# Reading a nanobody interface on a Knr4/Smi1-like protein

The target is a Knr4/Smi1-like domain-containing protein from Bacillales, and the sequence used here may be just one domain of it.

Target sequence: MQSNQEVLTEARLQVFERIIGVQLPNHYRDFLLRYNGGYPKPYYFIISEGQGKGMVNIFYGIGGMYDNLDKKIDIFDDILNAGFLPIADDSGGNQICIGLTEKCFGNIYFGIHDEDTEDMDNMYFISENFKVFLENLYDDTEE

The binder is a nanobody of 113 residues, beginning as: DVQLQASGGGSVQAGGSLRLSCVASQNLFSSAEVGWYRQVPGSQRERVALIVGKLEFYAGSVEGRFTISRDNAKNSIYLQMNNLKPEDSAVYYCRADDGGDYWGQGTQVTVSS

Predicted complex (target, then binder):
């Protein structure tokens, strides 16, 4: 039965980075080594004034868990090819992503996966880095 | 130096509940990242639940059933485990990280069907 949440090693993380061809942003890298995904509480974030709030369902990990980064980069290869790594989803299958290109490195975006877009039209900037993104998660009762 | 003392383990039937406690010998938990891990003999230690600042993180295998909490006045952290399953059987370890890395000695949880 595949049920254990493995502790991620530096060596295994480097294998993933070689697969995607880039070293991950430091705050997100530290998150993977320490926590390796999981279900956050609280989980709401602000998309924008016009779009309102979003929610984090699960952060993906690396390893044998069901929601793993290796599977997600295969499913969302269009997002990865556009220079973003899907790192979590919401309850509707939309992706929370971290930027991998020089222009957006480490920035956090919310992407609506059902919309047909060229490049980054559906990517809403959320936070300047992963640490700030986590710090701004809030409880629904705070709104 | 600083010592973590885990307790609260025991034997329980499936569907039951247990509450684990971990007490630090010094004021450690108010500023530390804290959590619970578990290990079955022959397997790697796995993360169960963590508190990082105001955030809690849970493994999918325990989400909705387990709750981590911290009581700074008692210098303690807890793991409330509800609706226990045989696959939750393991040695449970508490951990704190304030720049140093501290582990408790473990407490055995055994869930019988």
């Amino acid at each position: 039965m595949q049920s254990n949440q493995e502790v991620l090693t530096e060596a295994r993380l480097q294998v993933f980075e070689r697969i995607i061809g880039v070293q991950l942003p430091n705050h997100y890298r530290d998150f993977l080594l320490r926590y390796n995904g999981g279900y956050p509480k609280p989980y709401y974030f602000i998309i924008s004034e016009g779009q309102g709030k979003g929610m984090v369902n699960i952060f993906y990990g690396i390893g044998g868990m069901y929601d793993n980064l290796d599977k997600k980069i295969d499913i969302f290869d269009d997002i990865l090819n556009a220079g973003f790594l899907p790192i979590a989803d919401d309850s509707g299958g939309n992706q929370i992503c971290i930027g991998l290109t020089e222009k957006c490195f480490g920035n956090i975006y919310f992407g609506i996966h059902d919309e047909d877009t060229e490049d980054m039209d559906n990517m809403y900037f959320i936070s300047e880095n992963f640490k700030v993104f986590l710090e701004n998660l809030y409880d629904d009762t705070e709104e | 130096d600083v010592q973590l003392q885990a307790s609260g383990g025991g034997s329980v039937q499936a569907g039951g509940s247990l509450r684990l406690s971990c007490v630090a010998s010094q004021n450690l938990f108010s500023s530390a990242e804290v959590g619970w891990y578990r290990q079955v003999p022959g397997s790697q230690r796995e993360r169960v639940a963590l508190i990082v600042g105001k955030l809690e993180f849970y493994a999918g295998s325990v989400e909705g059933r387990f709750t981590i909490s911290r009581d700074n006045a008692k210098n303690s952290i807890y793991l409330q485990m509800n609706n226990l399953k045989p696959e939750d059987s393991a040695v449970y370890y508490c951990r704190a990280d304030d720049g140093g890395d501290y582990w408790g000695q473990g407490t055995q949880v055994t869930v019988s069907s």

Numbering runs sequentially along each chain and follows no antibody scheme. The site on the target combines helical residues (F31, R34, Y35, L134), strand residues (G38 through K41, and F59) and loop residues (Q2, Q5, G37, P42, L137). The nanobody approaches it largely with CDR2, helped by CDR1 and the framework.

Nothing here is measured: the structures are models, and every effect on binding is a computed judgment of the modelled interface. Each variant is compared with the parent, meaning the best design up to that point.

## The CDR2 strand and CDR3

What happens if a smaller ring replaces the CDR2 tyrosine, in Y58H? The calculation disfavors it. In the parent, the backbone of Y58 hydrogen-bonds to the backbone of the target's Y39, as neighboring strands do in a sheet. With histidine, the model finds no reliable placement for the binder. Histidine has the same backbone groups, so the tyrosine side chain may help hold them in position.

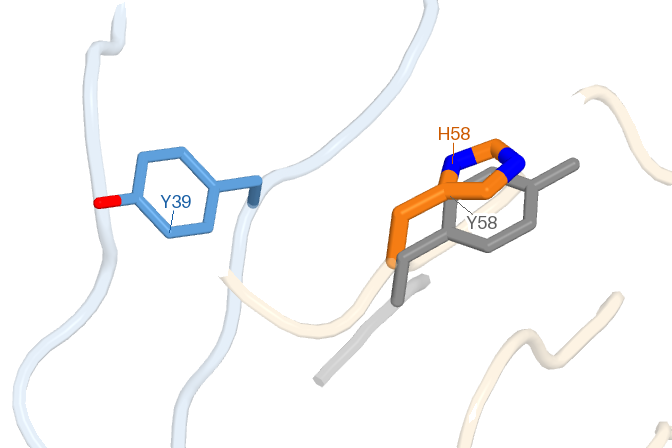
Y58H beside the target's Y39, with the old side chain in gray, the new one in orange and target residues in blue. Each close-up shows one of several predicted models, with close polar atoms joined by dashes; some don't hold up in repeat predictions, and the text doesn't count them.

How does a large aromatic fare in CDR3, with D97W? This edit is expected to hurt. The parent's D97 has no consistent contact with the target, and the tryptophan variant has no dependable bound arrangement to inspect. The bulky double ring may be hard to accommodate, but the contacts cannot establish that.

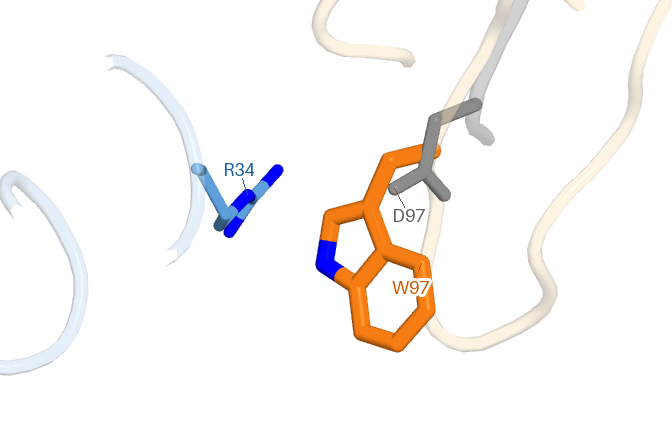
D97W near the target's R34.

What about E56Y, which trades a CDR2 acid for an aromatic? It too is disfavored by the calculation. The binder's E56 pairs its backbone with that of the target's K41 and also lies against that residue. With tyrosine, the docking becomes uncertain. A negative side chain beside a lysine is plausibly useful, although no salt bridge is modelled there.

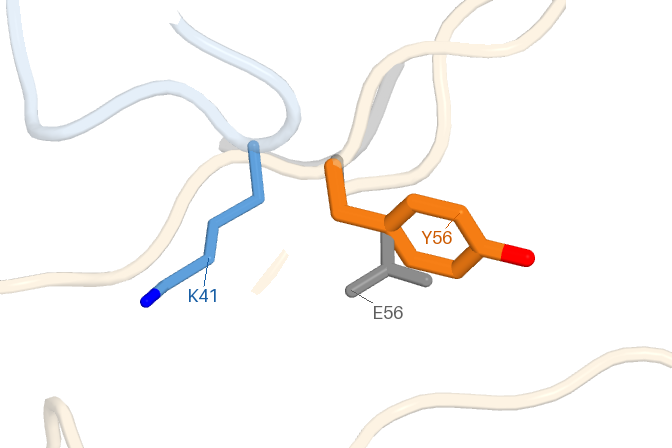
E56Y beside the target's K41.

And if CDR3 receives a single ring, through D97Y? The calculation sees essentially no difference, so the parent stays. Y97 rests against the target's R34, where the aspartate had no steady partner. Aromatic rings often sit well against arginine, yet this added contact brings no predicted gain.

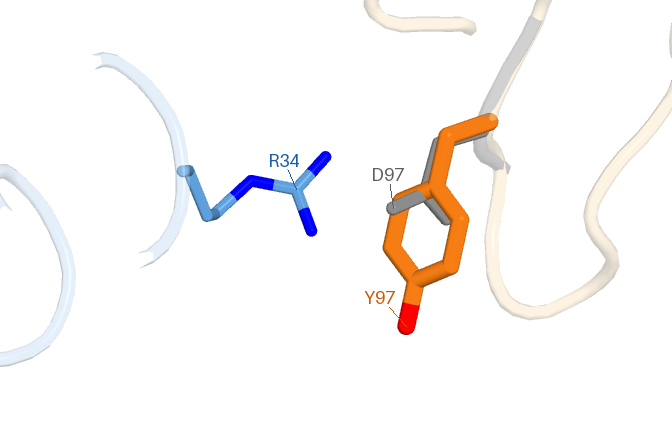
D97Y near the target's R34.

## Along the middle of CDR2

What does F57L do by exchanging a ring for a branched aliphatic side chain? It is strongly favored, and the variant becomes the parent. The binder's F57 touches the target's F31, P40, F59 and L134. Leucine keeps F31 and P40, gives up the other two, and meets Y35 and G38.

The neighbors shift as well. The binder's L55 gains the target's P40 and leaves P42, while the binder's K54 loses its hydrogen bonds to the target backbone at E135 and L137. A likely reading is that leucine lets CDR2 seat better between helix and strand, and that this outweighs the lost bonds.

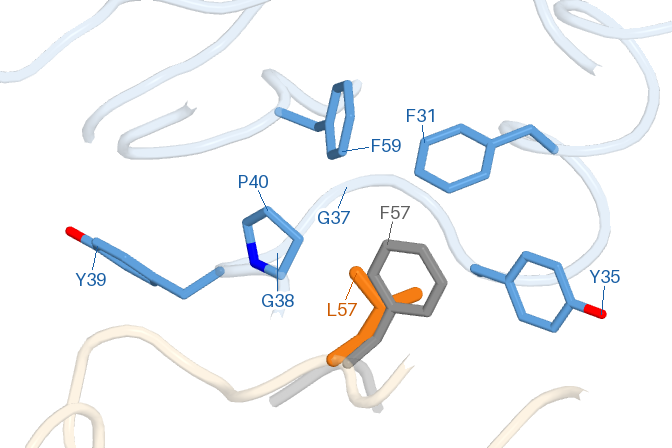
F57L among the target's F31, Y35, G38, P40 and F59.

What does leucine do one position along, as Y58L? Here it is expected to hurt badly. L58 still makes the backbone hydrogen bond to the target's Y39, so the contacts do not account for the drop. Together with the histidine result, this suggests that tyrosine contributes something more, perhaps by supporting the shape of the binder itself.

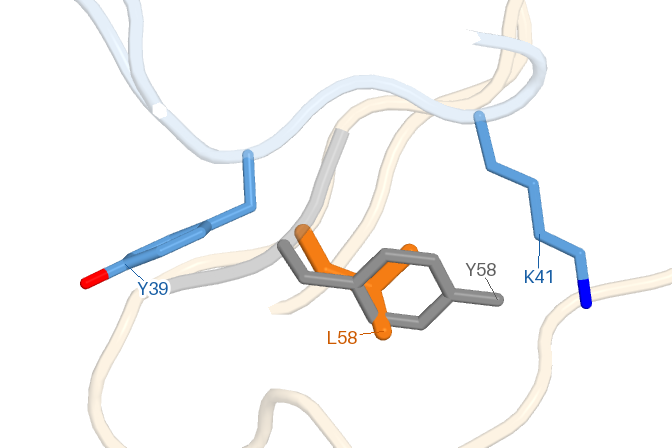
Y58L with the target's Y39 and K41.

What comes of adding a hydroxyl in CDR2, with A59S? The calculation favors it, and it is carried forward alongside F57L. Alanine and serine both only graze the target's Y39, so no new contact explains the gain. Serine may simply suit the solvent or the local backbone better.

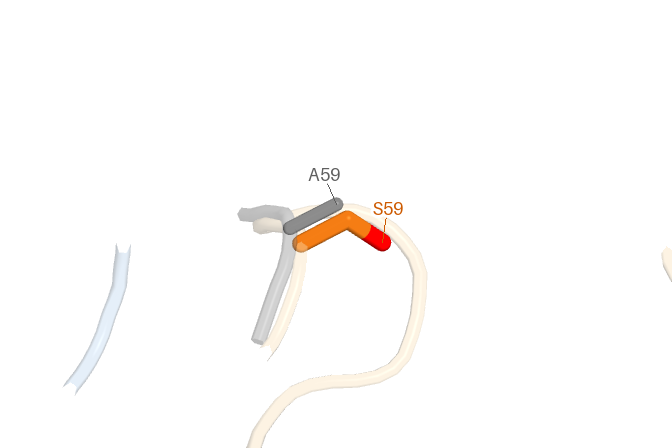
A59S, with no target residue close enough to be drawn.

With serine now in place, how does restoring the ring through L57F turn out? It is strongly disfavored. Phenylalanine keeps the target's F31 and P40 and regains F59, but loses Y35 and G38. The binder's E33 also stops packing against the target's Y35, and the binder's L55 comes away from P40. The preference for leucine thus holds with either alanine or serine at position 59.

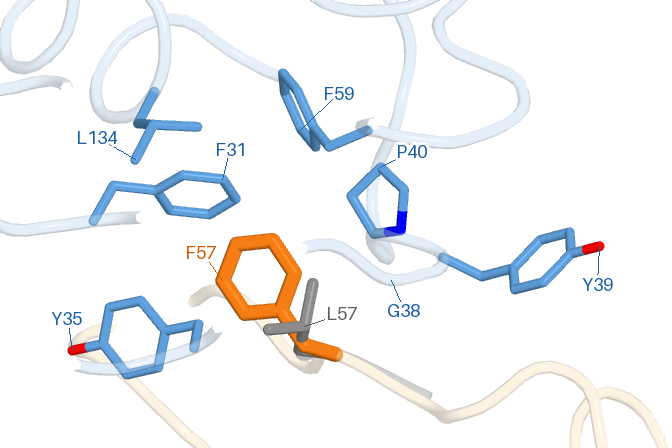
L57F among the target's F31, Y35, G38, P40, F59 and L134.

What about leucine's isomer, in L57I? The calculation comes down heavily against it. I57 still touches the target's F31, G38 and P40, but it misses Y35, and the binder's E33 again loses its packing on that tyrosine. Isoleucine has the same volume as leucine but branches closer to the backbone, which points to shape as the deciding property.

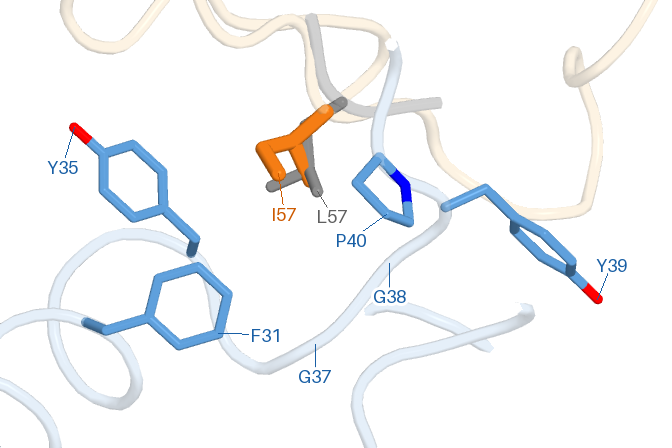
L57I among the target's F31, Y35, G38 and P40.

How does an aliphatic residue compare with the CDR2 glutamate, in E56L? It is expected to hurt, and the parent stands. L56 preserves both the backbone pairing and the packing with the target's K41, so the contacts offer no direct explanation. Leucine and tyrosine both remove the negative charge, which fits the idea that an acid is preferred near this lysine.

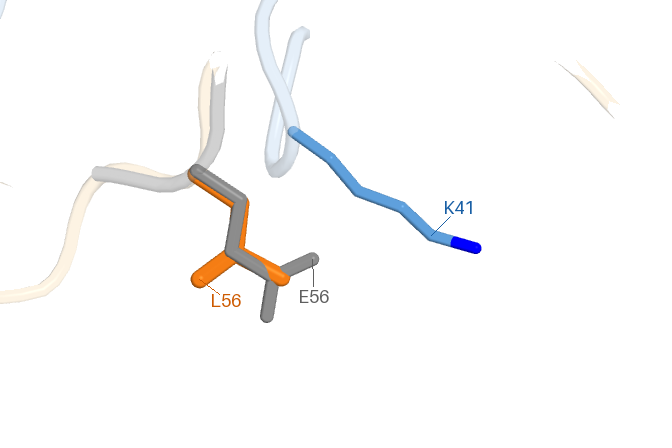
E56L beside the target's K41.

## Around the target's R34 and Y35

What follows from shortening a CDR2 side chain with V52A? The edit is expected to help, and it joins F57L and A59S in the parent. The binder's V52 sits against the target's Y35, whereas alanine hardly reaches it. Less contact is favored here, possibly because the smaller residue gives the tyrosine room to settle among its other partners.

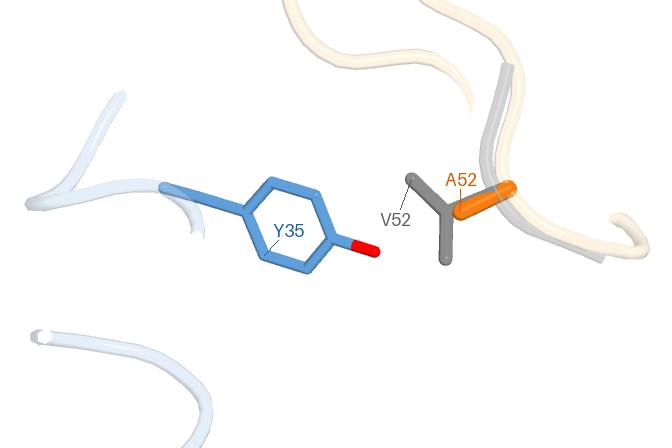
V52A beside the target's Y35.

What if L50K places a positive charge nearby in CDR2? The calculation disfavors it by a wide margin. Like leucine, K50 lies against the target's Y35, and it adds a hydrogen bond to the backbone of R34. The binder's E33 also gains packing on R34. However, the binder's D97, which in the current parent forms a salt bridge with R34, loses that bridge. A lysine so close to the arginine probably upsets the local charge pairing.

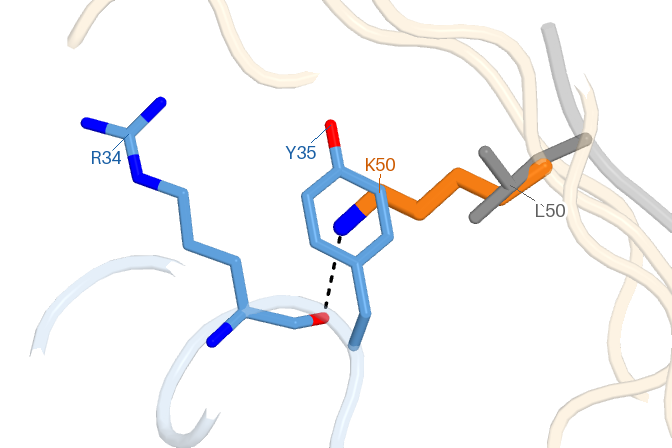
L50K with the target's R34 and Y35.

What happens when E33Q turns a CDR1 acid into its amide? A large loss in binding is predicted. The binder's E33 forms a salt bridge with the target's R34, and it both hydrogen-bonds to Y35 and packs against it. Glutamine touches both residues but makes neither polar interaction. Since the two side chains are nearly the same size, the carboxylate is very likely what matters.

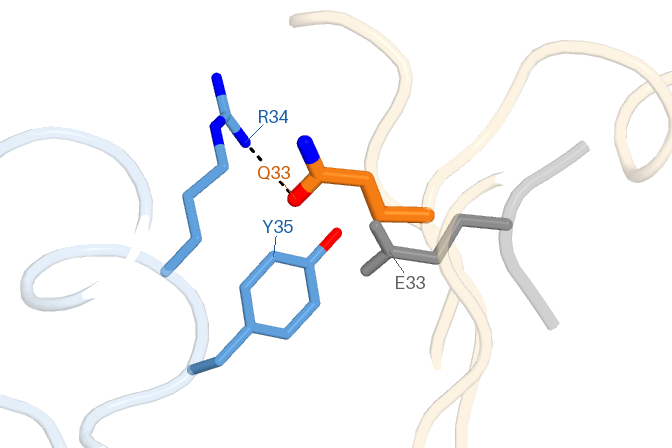
E33Q with the target's R34 and Y35.

## CDR2 and the nonpolar patch

How does an acid fare in CDR2, with L55D? It is expected to hurt severely. The parent's L55 nestles against the target's P40 and L134, and with aspartate the model cannot place the binder with confidence. These nonpolar partners offer nothing to compensate a carboxylate for shedding water, which is a plausible cause.

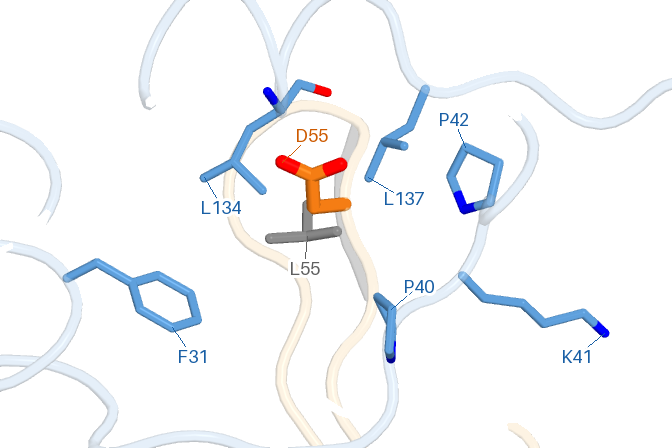
L55D laid onto the parent's pose, with the target's F31, P40, K41, P42, L134 and L137.

And a shorter branched residue in CDR2, with L57V? This is strongly disfavored by the calculation. Valine keeps the target's Y35 and G38 but no longer reaches F31 or P40. The binder's E33 trades its packing on Y35 for packing on R34, and the binder's L55 loses P40. Of the four residues tried at position 57, only leucine touches F31, Y35, G38 and P40 together, which may explain its advantage.

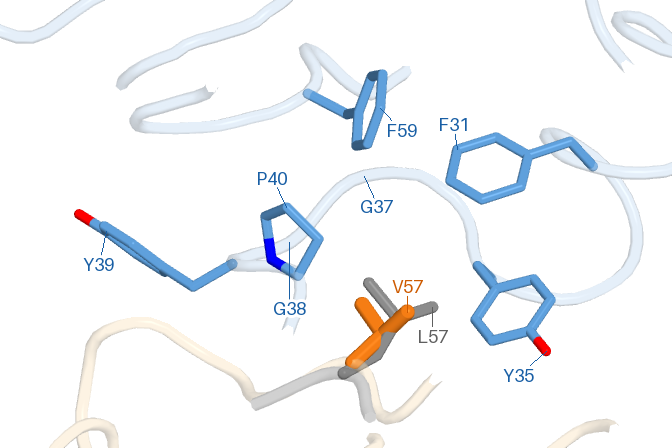
L57V among the target's F31, Y35, G38 and P40.

## The interface as a whole

The best design is V52A/F57L/A59S. The calculation strongly favors it over the starting nanobody and models its interface with confidence. F57L gives the largest predicted step.

Its sequence is: DVQLQASGGGSVQAGGSLRLSCVASQNLFSSAEVGWYRQVPGSQRERVALIAGKLELYSGSVEGRFTISRDNAKNSIYLQMNNLKPEDSAVYYCRADDGGDYWGQGTQVTVSS

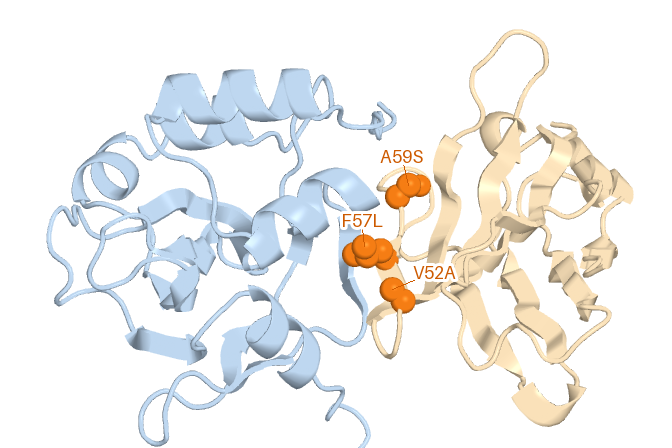
The final complex, with the target in pale blue, the binder in pale orange and the side chains that differ from the start as orange spheres.

The predictions favor a binder that covers the target's nonpolar patch with well-fitted side chains. That means leucine at binder position 57, spanning the target's F31, Y35, G38 and P40, and leucine at 55 against P40 and L134. Beside them, the binder's E56 and Y58 pair their backbones with the target's K41 and Y39, and both are preferred to the replacements tried.

Around the target's R34 and Y35, the predictions favor an acid at binder position 33, leucine at 50 and a small alanine at 52. Serine is preferred to alanine at 59. The binder's D97 adds a second salt bridge to R34 in the final model, although tyrosine there was neutral in the starting design. Two framework residues, neither of them varied, complete the interface: the binder's R47 hydrogen-bonds to the target's Q5 and to the backbone of Y35 and G37, and its E63 rests on Y39.

The calculations argue against phenylalanine, isoleucine or valine at binder position 57, an acid at 55, lysine at 50, tryptophan at 97, and removing the negative charge at 33 or 56. On this surface, the predictions appear to reward matching shape and charge more than simply adding contacts.